# Fitting a minibinder to a CdiI immunity protein

A methionine stood out on the target's helical surface, its flexible, oily side chain set between a hydrophobic patch and positively charged neighbours. The target was a CdiI immunity protein domain-containing protein from Chloroflexota, and its partner was a 94-residue minibinder. All structures and binding effects here were computed, not measured, and may be mistaken.

Target sequence: MDATLTKIQNLERIYIGGFGDDFMDRALDKLMAQQRSEDEISLRVLQADLAELEQRYGIRSDEFAQRYRQGGVGDAADFVEWNALYRMYTKVQNRLSLLQG

Starting binder: SKKKVSKEEFKEAVKKLKKLVEKAKASGDDDEPLTEEEKELLKIIAKYVKSKKGSDSEVKELILELAKLLGSGDVKKKKRRRRILYFLKSLLDQ

In silico complex, binder last:
């Protein structure tokens, strides 16, 4: 992880210094577009998975997650899965937000 | 009781889940919801990972190995495998 972050910091220095070029621009655009496309798909399937649980239990996932974190709903297997899906959903949503701007 | 999951129970749960994933991949039985057995195995795995409080490199490696078994391809279109994959990834973020 530190090595990858160093590479990103070096790319930033290259661009600030005026050494960026069309090849680097296109490579970065392609990487970001591919990751954005993958996260858009992940978000849709996660939303569908969460909707099933919301329908089954009659509450929204954000409200469920809040109650789960506070210990108010217990640890049935469905709830452990629901919490894991919601955490993944928020992670993907946040990453997609960063990718869009 | 507040029963802790032993490392042996964790390893057995991972082993059983691996076999269920391999069977589902071979049969093409990918659109079915998680079975109750699969949900309970994931709960066992989650309890053990949570009880370790820090990363245990062997635990992380076993989870990554299982995630790799879930595989390449259109795993996001395979409901059973996608749900297991997302569950495992959420554990690695802790």
């Amino acid at each position: 992880m530190d090595a990858t972050l160093t590479k990103i910091q070096n790319l930033e220095r290259i661009y600030i210094g005026g050494f960026g070029d069309d090849f680097m621009d296109r490579a970065l655009d392609k990487l970001m577009a591919q990751q954005r496309s993958e996260d858009e798909i992940s978000l849709r399937v996660l939303q569908a998975d969460l909707a099933e649980l919301e329908q089954r239990y009659g509450i929204r996932s954000d409200e469920f997650a809040q109650r789960y974190r506070q210990g108010g709903v217990g640890d049935a297997a469905d709830f452990v899965e629901w919490n894991a899906l919601y955490r993944m959903y928020t992670k993907v949503q946040n990453r997609l937000s960063l990718l869009q701007g | 009781s507040k029963k802790k999951v032993s490392k042996e129970e964790f390893k057995e749960a991972v082993k059983k889940l691996k076999k269920l994933v391999e069977k589902a991949k071979a049969s093409g039985d990918d659109d079915e919801p998680l079975t109750e057995e699969e949900k309970e195995l994931l709960k066992i795995i989650a309890k053990y990972v949570k009880s370790k409080k820090g990363s245990d490199s062997e635990v992380k490696e076993l989870i990554l190995e299982l995630a790799k078994l879930l595989g390449s391809g259109d795993v996001k279109k395979k409901k059973r495998r996608r749900r297991i994959l997302y569950f495992l990834k959420s554990l690695l973020d802790q």

The binder's fourth helix lay across the site. Its Tyr86 and Lys89 met that methionine, Met88, while its Lys79, Arg82 and Arg83 formed salt bridges with acidic target residues. Each variant was made from the incumbent, the best design so far, and compared with it.

## p.Arg82Val and p.Ser90Phe

Binder Arg82 lay against target Val45 and paired with Asp49, while binder Ser90 touched target Ala84. With valine and phenylalanine in their places, predicted affinity fell steeply, and the starting design stayed.

The variant could not be placed reliably on the target. A lost salt bridge or a bulky ring crowding the target helix could each have been responsible.

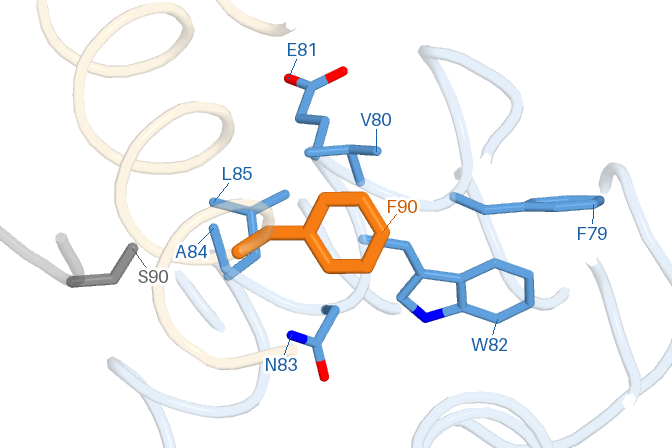
The p.Ser90Phe mutation laid onto the earlier pose near target Glu81, Ala84 and Leu85, with the old side chain gray, the new one orange and target residues blue. Here and below, any dashes link polar atoms that lie close in one sampled model; the text counts only contacts that most of the models share.

## p.Lys79Arg, p.Ser90Ala and p.Gln94Met

In the binder, Lys79 paired with target Glu52, Ser90 met target Ala84, and Gln94 rested on target Arg87. The variant carrying arginine, alanine and methionine ranked worse and was dropped.

Its binding geometry was uncertain. Position 79 kept its charge, so the cost may have come from arginine's different shape or from losing polar groups at the other positions.

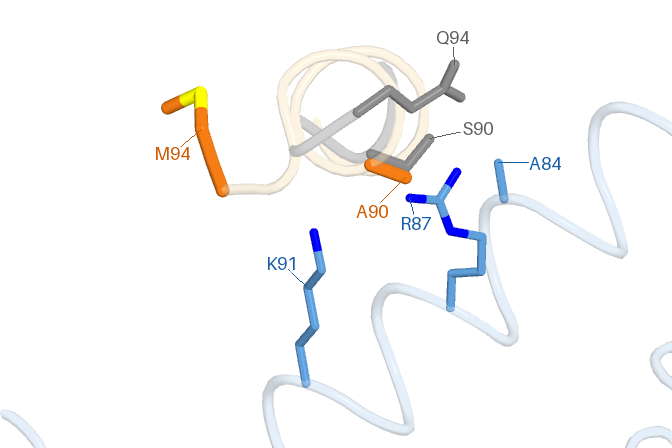
The p.Ser90Ala and p.Gln94Met mutations with target Ala84, Arg87 and Lys91.

## p.Lys76Glu and p.Ser90Asp

Lys76, in a binder loop, hydrogen-bonded to target Ser42 and the backbone of Glu38, while binder Ser90 sat against target Ala84. When both became acidic, computed binding went up, and this variant became the incumbent.

Glu76 lay along target Ile41 and Val45 and formed a salt bridge with Arg44. Asp90 nestled against target Ala84, Arg87 and Met88, pairing with Arg87 and Lys91. Binder Arg83 also gained contact with target Leu85. Matching the positive charges at both ends of the site probably helped, though the gain could not be divided between the mutations.

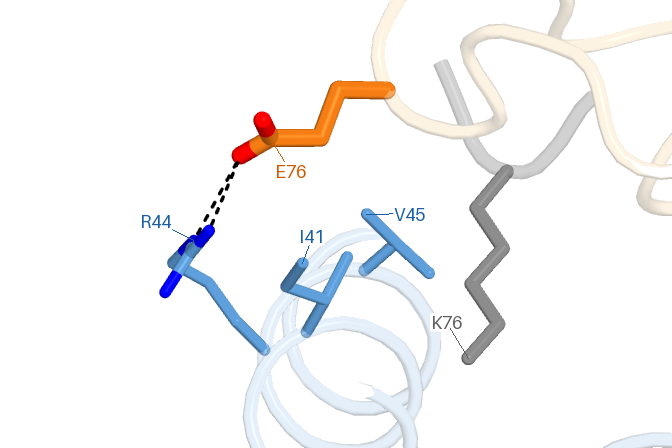
The p.Lys76Glu mutation with target Ile41, Arg44 and Val45, the old binder laid onto the new pose.

## p.Glu61Lys

Glu61, in the binder's third helix, had no lasting contact with the target. Predicted affinity fell when lysine reversed its charge, so glutamate stayed.

Lys61 did not engage the target either, and the contacts left this result unexplained.

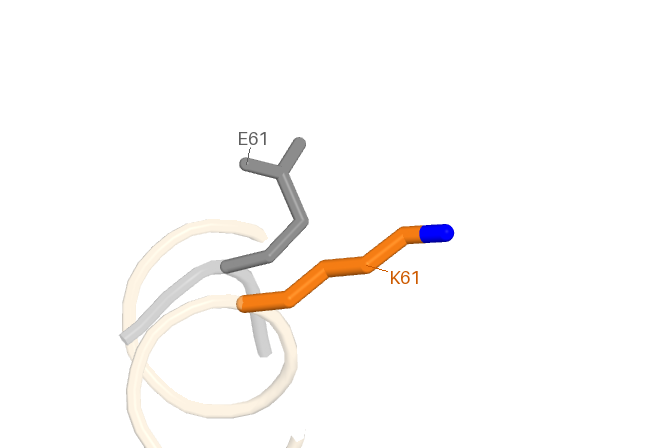
The p.Glu61Lys mutation, with no target residue near enough to be drawn.

## p.Lys89Gln

Binder Lys89 leaned on target Met88 from the fourth helix. With glutamine there, the design ranked worse, and the incumbent held.

No dependable model of the complex emerged. Lysine has a long hydrocarbon stem that can cover a methionine, and the shorter glutamine may have done that job less well.

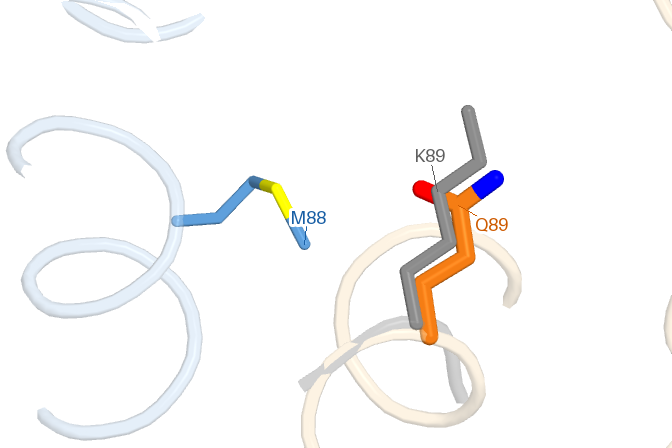
The p.Lys89Gln mutation beside target Met88.

## p.Leu34Phe, p.Glu76Asp and p.Asp93Asn

Binder Leu34 touched target Glu81 from a loop, Glu76 reached target Ile41, Arg44 and Val45, and Asp93 paired with target Lys91. After the change to phenylalanine, aspartate and asparagine, computed binding went down sharply. None was kept.

The new contacts could not be trusted. A shorter acid may have fallen short of Arg44, a neutral amide could not form a salt bridge with Lys91, and the ring may have fitted poorly beside Glu81.

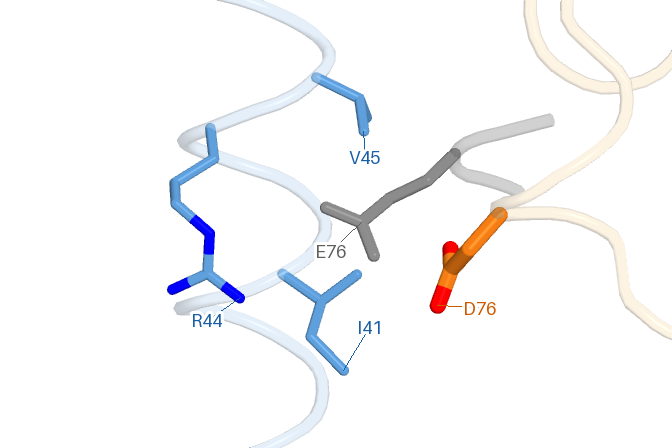
The p.Glu76Asp mutation with target Ile41, Arg44 and Val45.

## p.Arg83Asn

From the fourth helix, binder Arg83 formed salt bridges with target Asp49, Glu52 and Glu81 and touched Leu85. Predicted affinity fell with asparagine, so arginine remained.

The variant's placement was unresolved. A short, neutral side chain probably could not stand in for a long, positive one that linked acids on separate target helices.

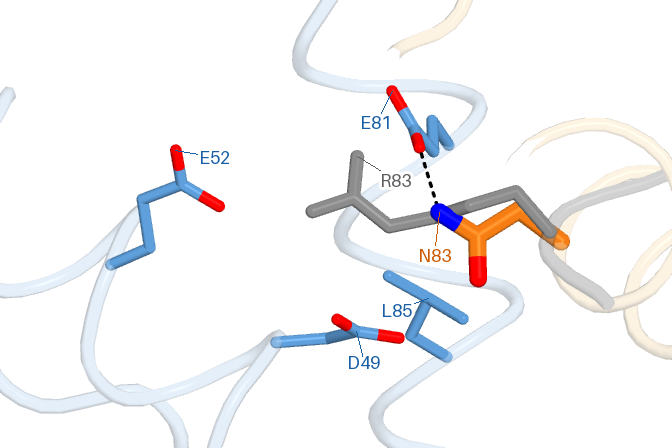
The p.Arg83Asn mutation among target Asp49, Glu52, Glu81 and Leu85.

## p.Glu76Met

Binder Glu76 combined contact with target Ile41 and Val45 with a salt bridge to Arg44. Methionine, similarly long but uncharged, ranked worse and was discarded.

Met76 only grazed target Ile41, Ser42 and Val45. Elsewhere, packing was lost between binder Lys39 and target Asp78, and between binder Arg83 and target Leu85. This lone mutation suggested that the charge pair anchored the loop better than hydrophobicity did.

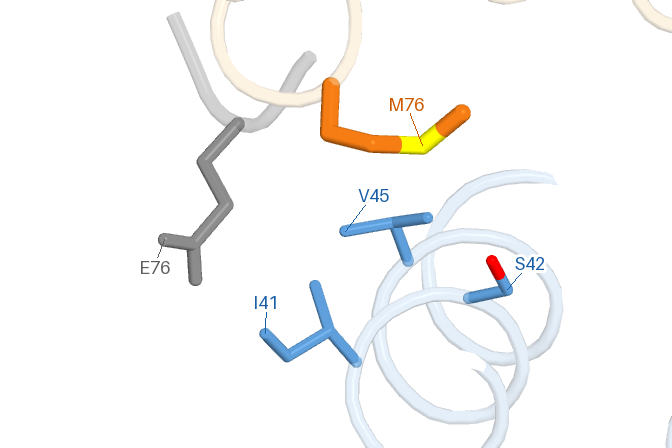
The p.Glu76Met mutation with target Ile41, Ser42 and Val45, the old binder laid onto the new pose.

## p.Phe87Tyr

The ring of binder Phe87, on the fourth helix, rested against target Val80, Glu81 and Ala84. Tyrosine added a hydroxyl to it. Computed binding went down a long way, and phenylalanine was retained.

No convincing arrangement was found for this complex. The hydroxyl may have lacked room, or been buried without a suitable hydrogen-bond partner.

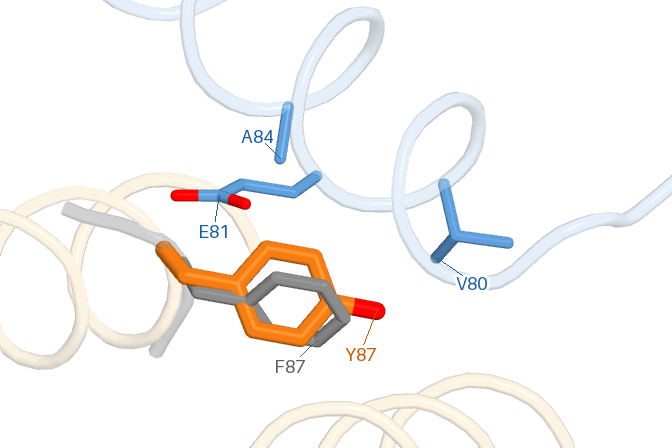
The p.Phe87Tyr mutation with target Val80, Glu81 and Ala84.

## p.Leu34Phe and p.Glu40Trp

Binder Leu34 contacted target Glu81, and Glu40, in the binder's second helix, brushed target Ala77. With aromatic residues at both positions, the variant ranked worse and was set aside.

Its position on the target was unclear. Large rings may have suited this acidic edge poorly, but neither mutation was tested alone.

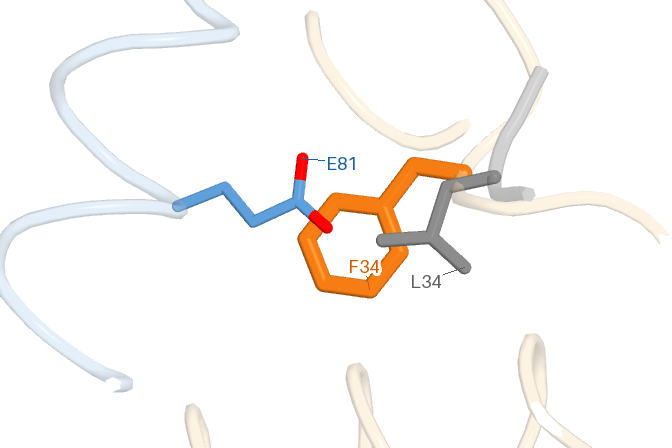
The p.Leu34Phe mutation beside target Glu81.

## p.Asp90Leu

Binder Asp90 touched target Ala84 and Met88 and paired with Arg87 and Lys91. On its replacement by leucine, predicted affinity fell heavily, so aspartate stayed.

The variant gave no reliable contacts. Leucine branches like aspartate but is bulkier and uncharged, which suggested that this position needed a compact acid facing the target's basic residues, even with methionine nearby.

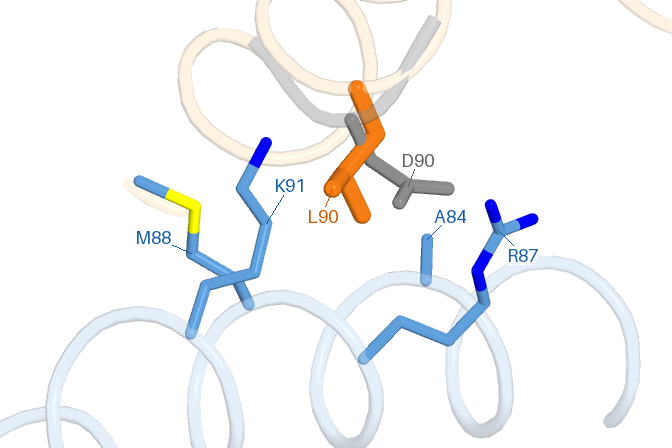
The p.Asp90Leu mutation with target Ala84, Arg87, Met88 and Lys91.

## p.Lys43Phe

Lys43, in the binder's second helix, lay against target Asp75 and hydrogen-bonded to its backbone. Computed binding went down with phenylalanine, leaving the incumbent in place.

How this variant docked remained uncertain. A phenyl ring offers neither a hydrogen-bond donor nor a positive charge, both probably useful beside this acidic target loop.

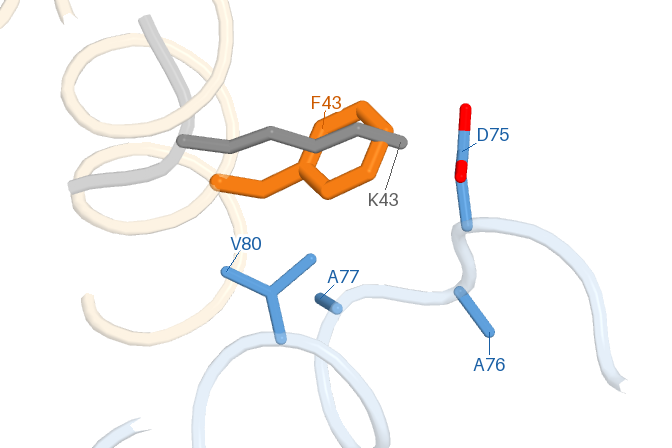
The p.Lys43Phe mutation with target Asp75, Ala76, Ala77 and Val80.

## p.Leu34Pro, p.Ser51Ala and p.Lys78Asp

Binder Leu34 rested on target Glu81, whereas the binder's Ser51, in the second helix, and Lys78, in a loop, made no persistent target contact. With proline, alanine and aspartate installed, predicted affinity rose greatly. All three passed into the new incumbent.

Pro34 only skimmed Glu81, and the other new residues still had no regular partner. Binder Tyr86 gained packing against target Ser42, while binder Lys39 lost packing against target Asp78 but kept their salt bridge. These contacts did not explain so large a gain. Proline may have stiffened its loop, or the new aspartate may have stabilized the positively charged start of the fourth helix.

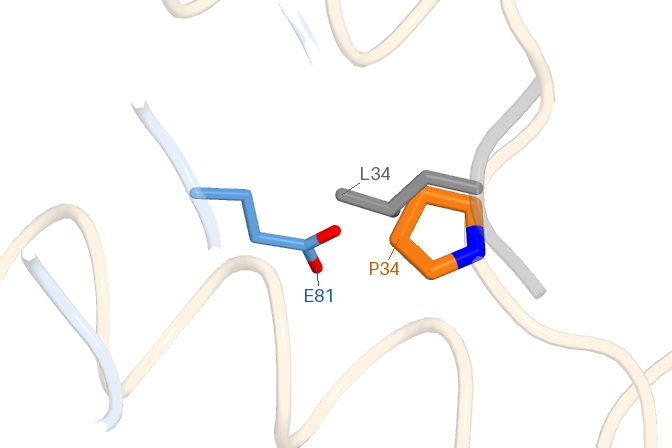
The p.Leu34Pro mutation beside target Glu81.

## p.Tyr86Phe

Binder Tyr86 hydrogen-bonded to target Ser42 and sat among Val45, Leu46, Leu85 and Met88. Phenylalanine removed its hydroxyl. The variant ranked better and took over as incumbent.

Phe86 lost the hydrogen bond but touched all the same residues. In this largely hydrophobic pocket, the bond probably had not repaid the cost of stripping water from the hydroxyl.

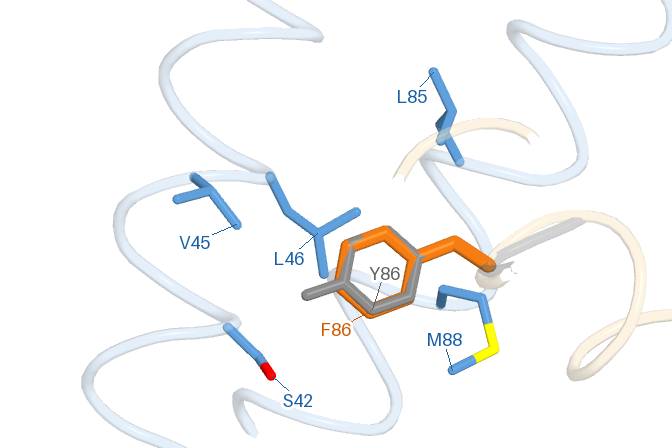
The p.Tyr86Phe mutation among target Ser42, Val45, Leu46, Leu85 and Met88.

## p.Lys3Arg, p.Asp30Leu and p.Val75Leu

Among these binder loop residues, Lys3 and Asp30 had no consistent target contact, and Val75 lightly touched target Ile41 and Val45. With an arginine and two leucines, computed binding was essentially unchanged, and the incumbent stayed.

Leu75 grazed target Ile41, Ser42 and Val45, while Arg3 and Leu30 remained unengaged. Such glancing contact probably added little.

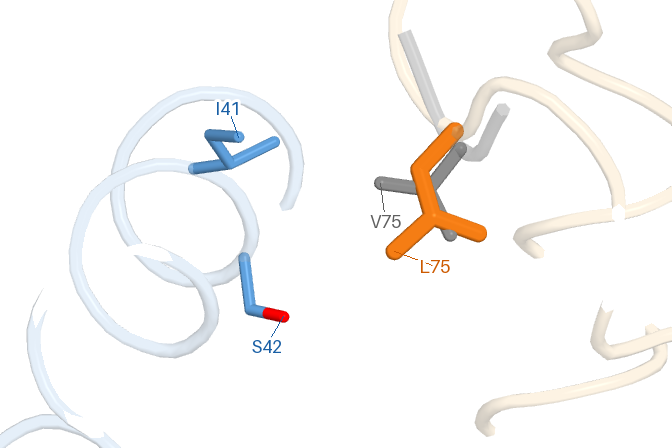
The p.Val75Leu mutation with target Ile41 and Ser42.

## p.Lys39Phe, p.Phe87Gly and p.Asp93Met

Binder Lys39 paired with target Asp78, close to the like charge of target Arg56. Binder Phe87 covered target Val80, Glu81 and Ala84, and binder Asp93 paired with target Lys91. The combination of phenylalanine, glycine and methionine ranked far worse and was rejected.

No trustworthy complex resulted. Any relief of repulsion was probably outweighed by removing charge pairs and a central ring, and glycine may also have loosened the helix.

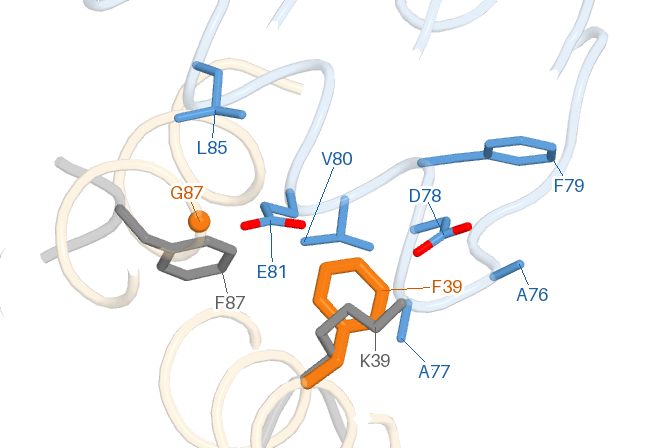
The p.Lys39Phe and p.Phe87Gly mutations laid onto the earlier pose near target Asp78, Val80 and Glu81.

## p.Val75Leu and p.Arg81Gly

Binder Val75 brushed target Ile41 and Val45, while Arg81, in the binder's fourth helix, had no stable target partner. Predicted affinity fell sharply with leucine and glycine, and neither was carried forward.

The variant's orientation was in doubt. Because Leu75 had been tolerated in another combination, glycine was the likelier cause, perhaps by destabilizing the helix that carried most of the interface.

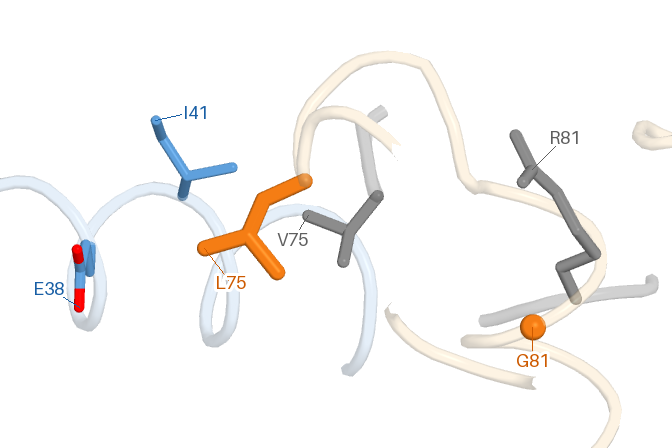
The p.Val75Leu and p.Arg81Gly mutations laid onto the earlier pose near target Glu38 and Ile41.

## p.Lys79Tyr, p.Arg82Lys and p.Lys89Ala

Along the binder's fourth helix, Lys79 paired with target Glu52, Arg82 engaged target Val45 and Asp49, and Lys89 touched target Met88. With tyrosine, lysine and alanine substituted, computed binding went down steeply, and the incumbent stood.

The new interface could not be read with confidence. Losing the charge at 79, arginine's broad head group at 82 or the long stem at 89 could each have contributed.

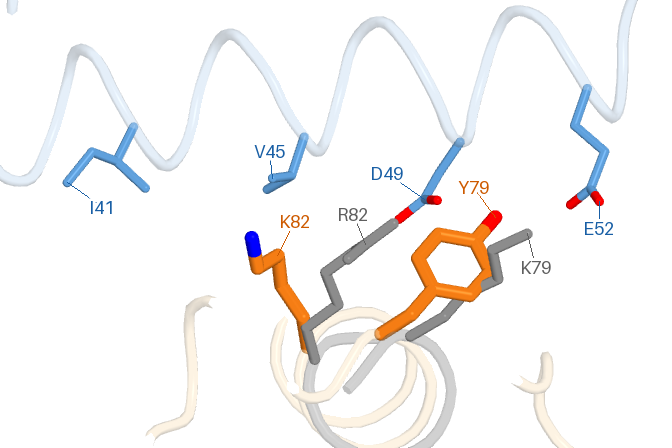
The p.Lys79Tyr and p.Arg82Lys mutations laid onto the earlier pose near target Val45, Asp49 and Glu52.

## The resulting design

The best design carried p.Leu34Pro, p.Ser51Ala, p.Lys76Glu, p.Lys78Asp, p.Tyr86Phe and p.Ser90Asp. It ranked far better than the start, and its interface was predicted with confidence.

Final binder: SKKKVSKEEFKEAVKKLKKLVEKAKASGDDDEPPTEEEKELLKIIAKYVKAKKGSDSEVKELILELAKLLGSGDVEKDKRRRRILFFLKDLLDQ

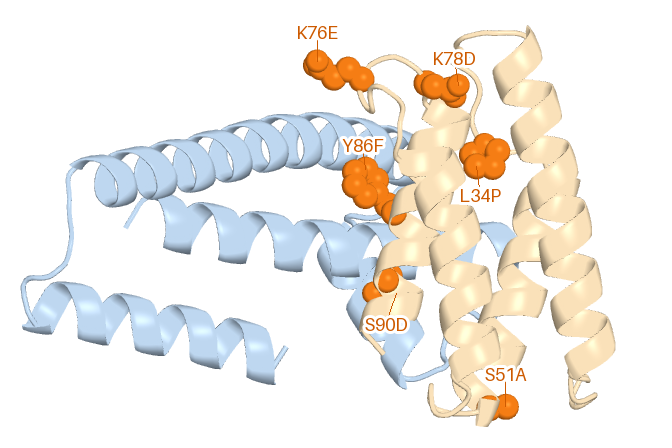
The whole final complex, with the target pale blue, the binder pale orange and side chains that differ from the start as orange spheres.

## What this target wanted from a binder

The predictions favored plain aromatic rings at the centre: binder Phe86 among target Val45, Leu46, Leu85 and Met88, and binder Phe87 against target Val80, Glu81 and Ala84. Phenylalanine outranked tyrosine at both positions. Beside them, binder Lys89 was preferred to glutamine against the methionine.

Around that centre, they favored matched charges. Binder Lys79, Arg82 and Arg83 faced the target's Asp49, Glu52 and Glu81 cluster, while binder Lys39 and Lys43 met target Asp78 and Asp75. Acids suited the ends of the site, with binder Glu76 reaching target Arg44, Asp90 pairing with target Arg87 and Lys91, and Asp93 sharing that lysine. Single mutations supported binder positions 43, 76, 83 and 90, whereas the other charge pairs were changed only in combinations.

On these predictions, the things to avoid were hydroxyls on the central rings, neutral or hydrophobic replacements for paired charges and, more tentatively, glycine in the fourth helix.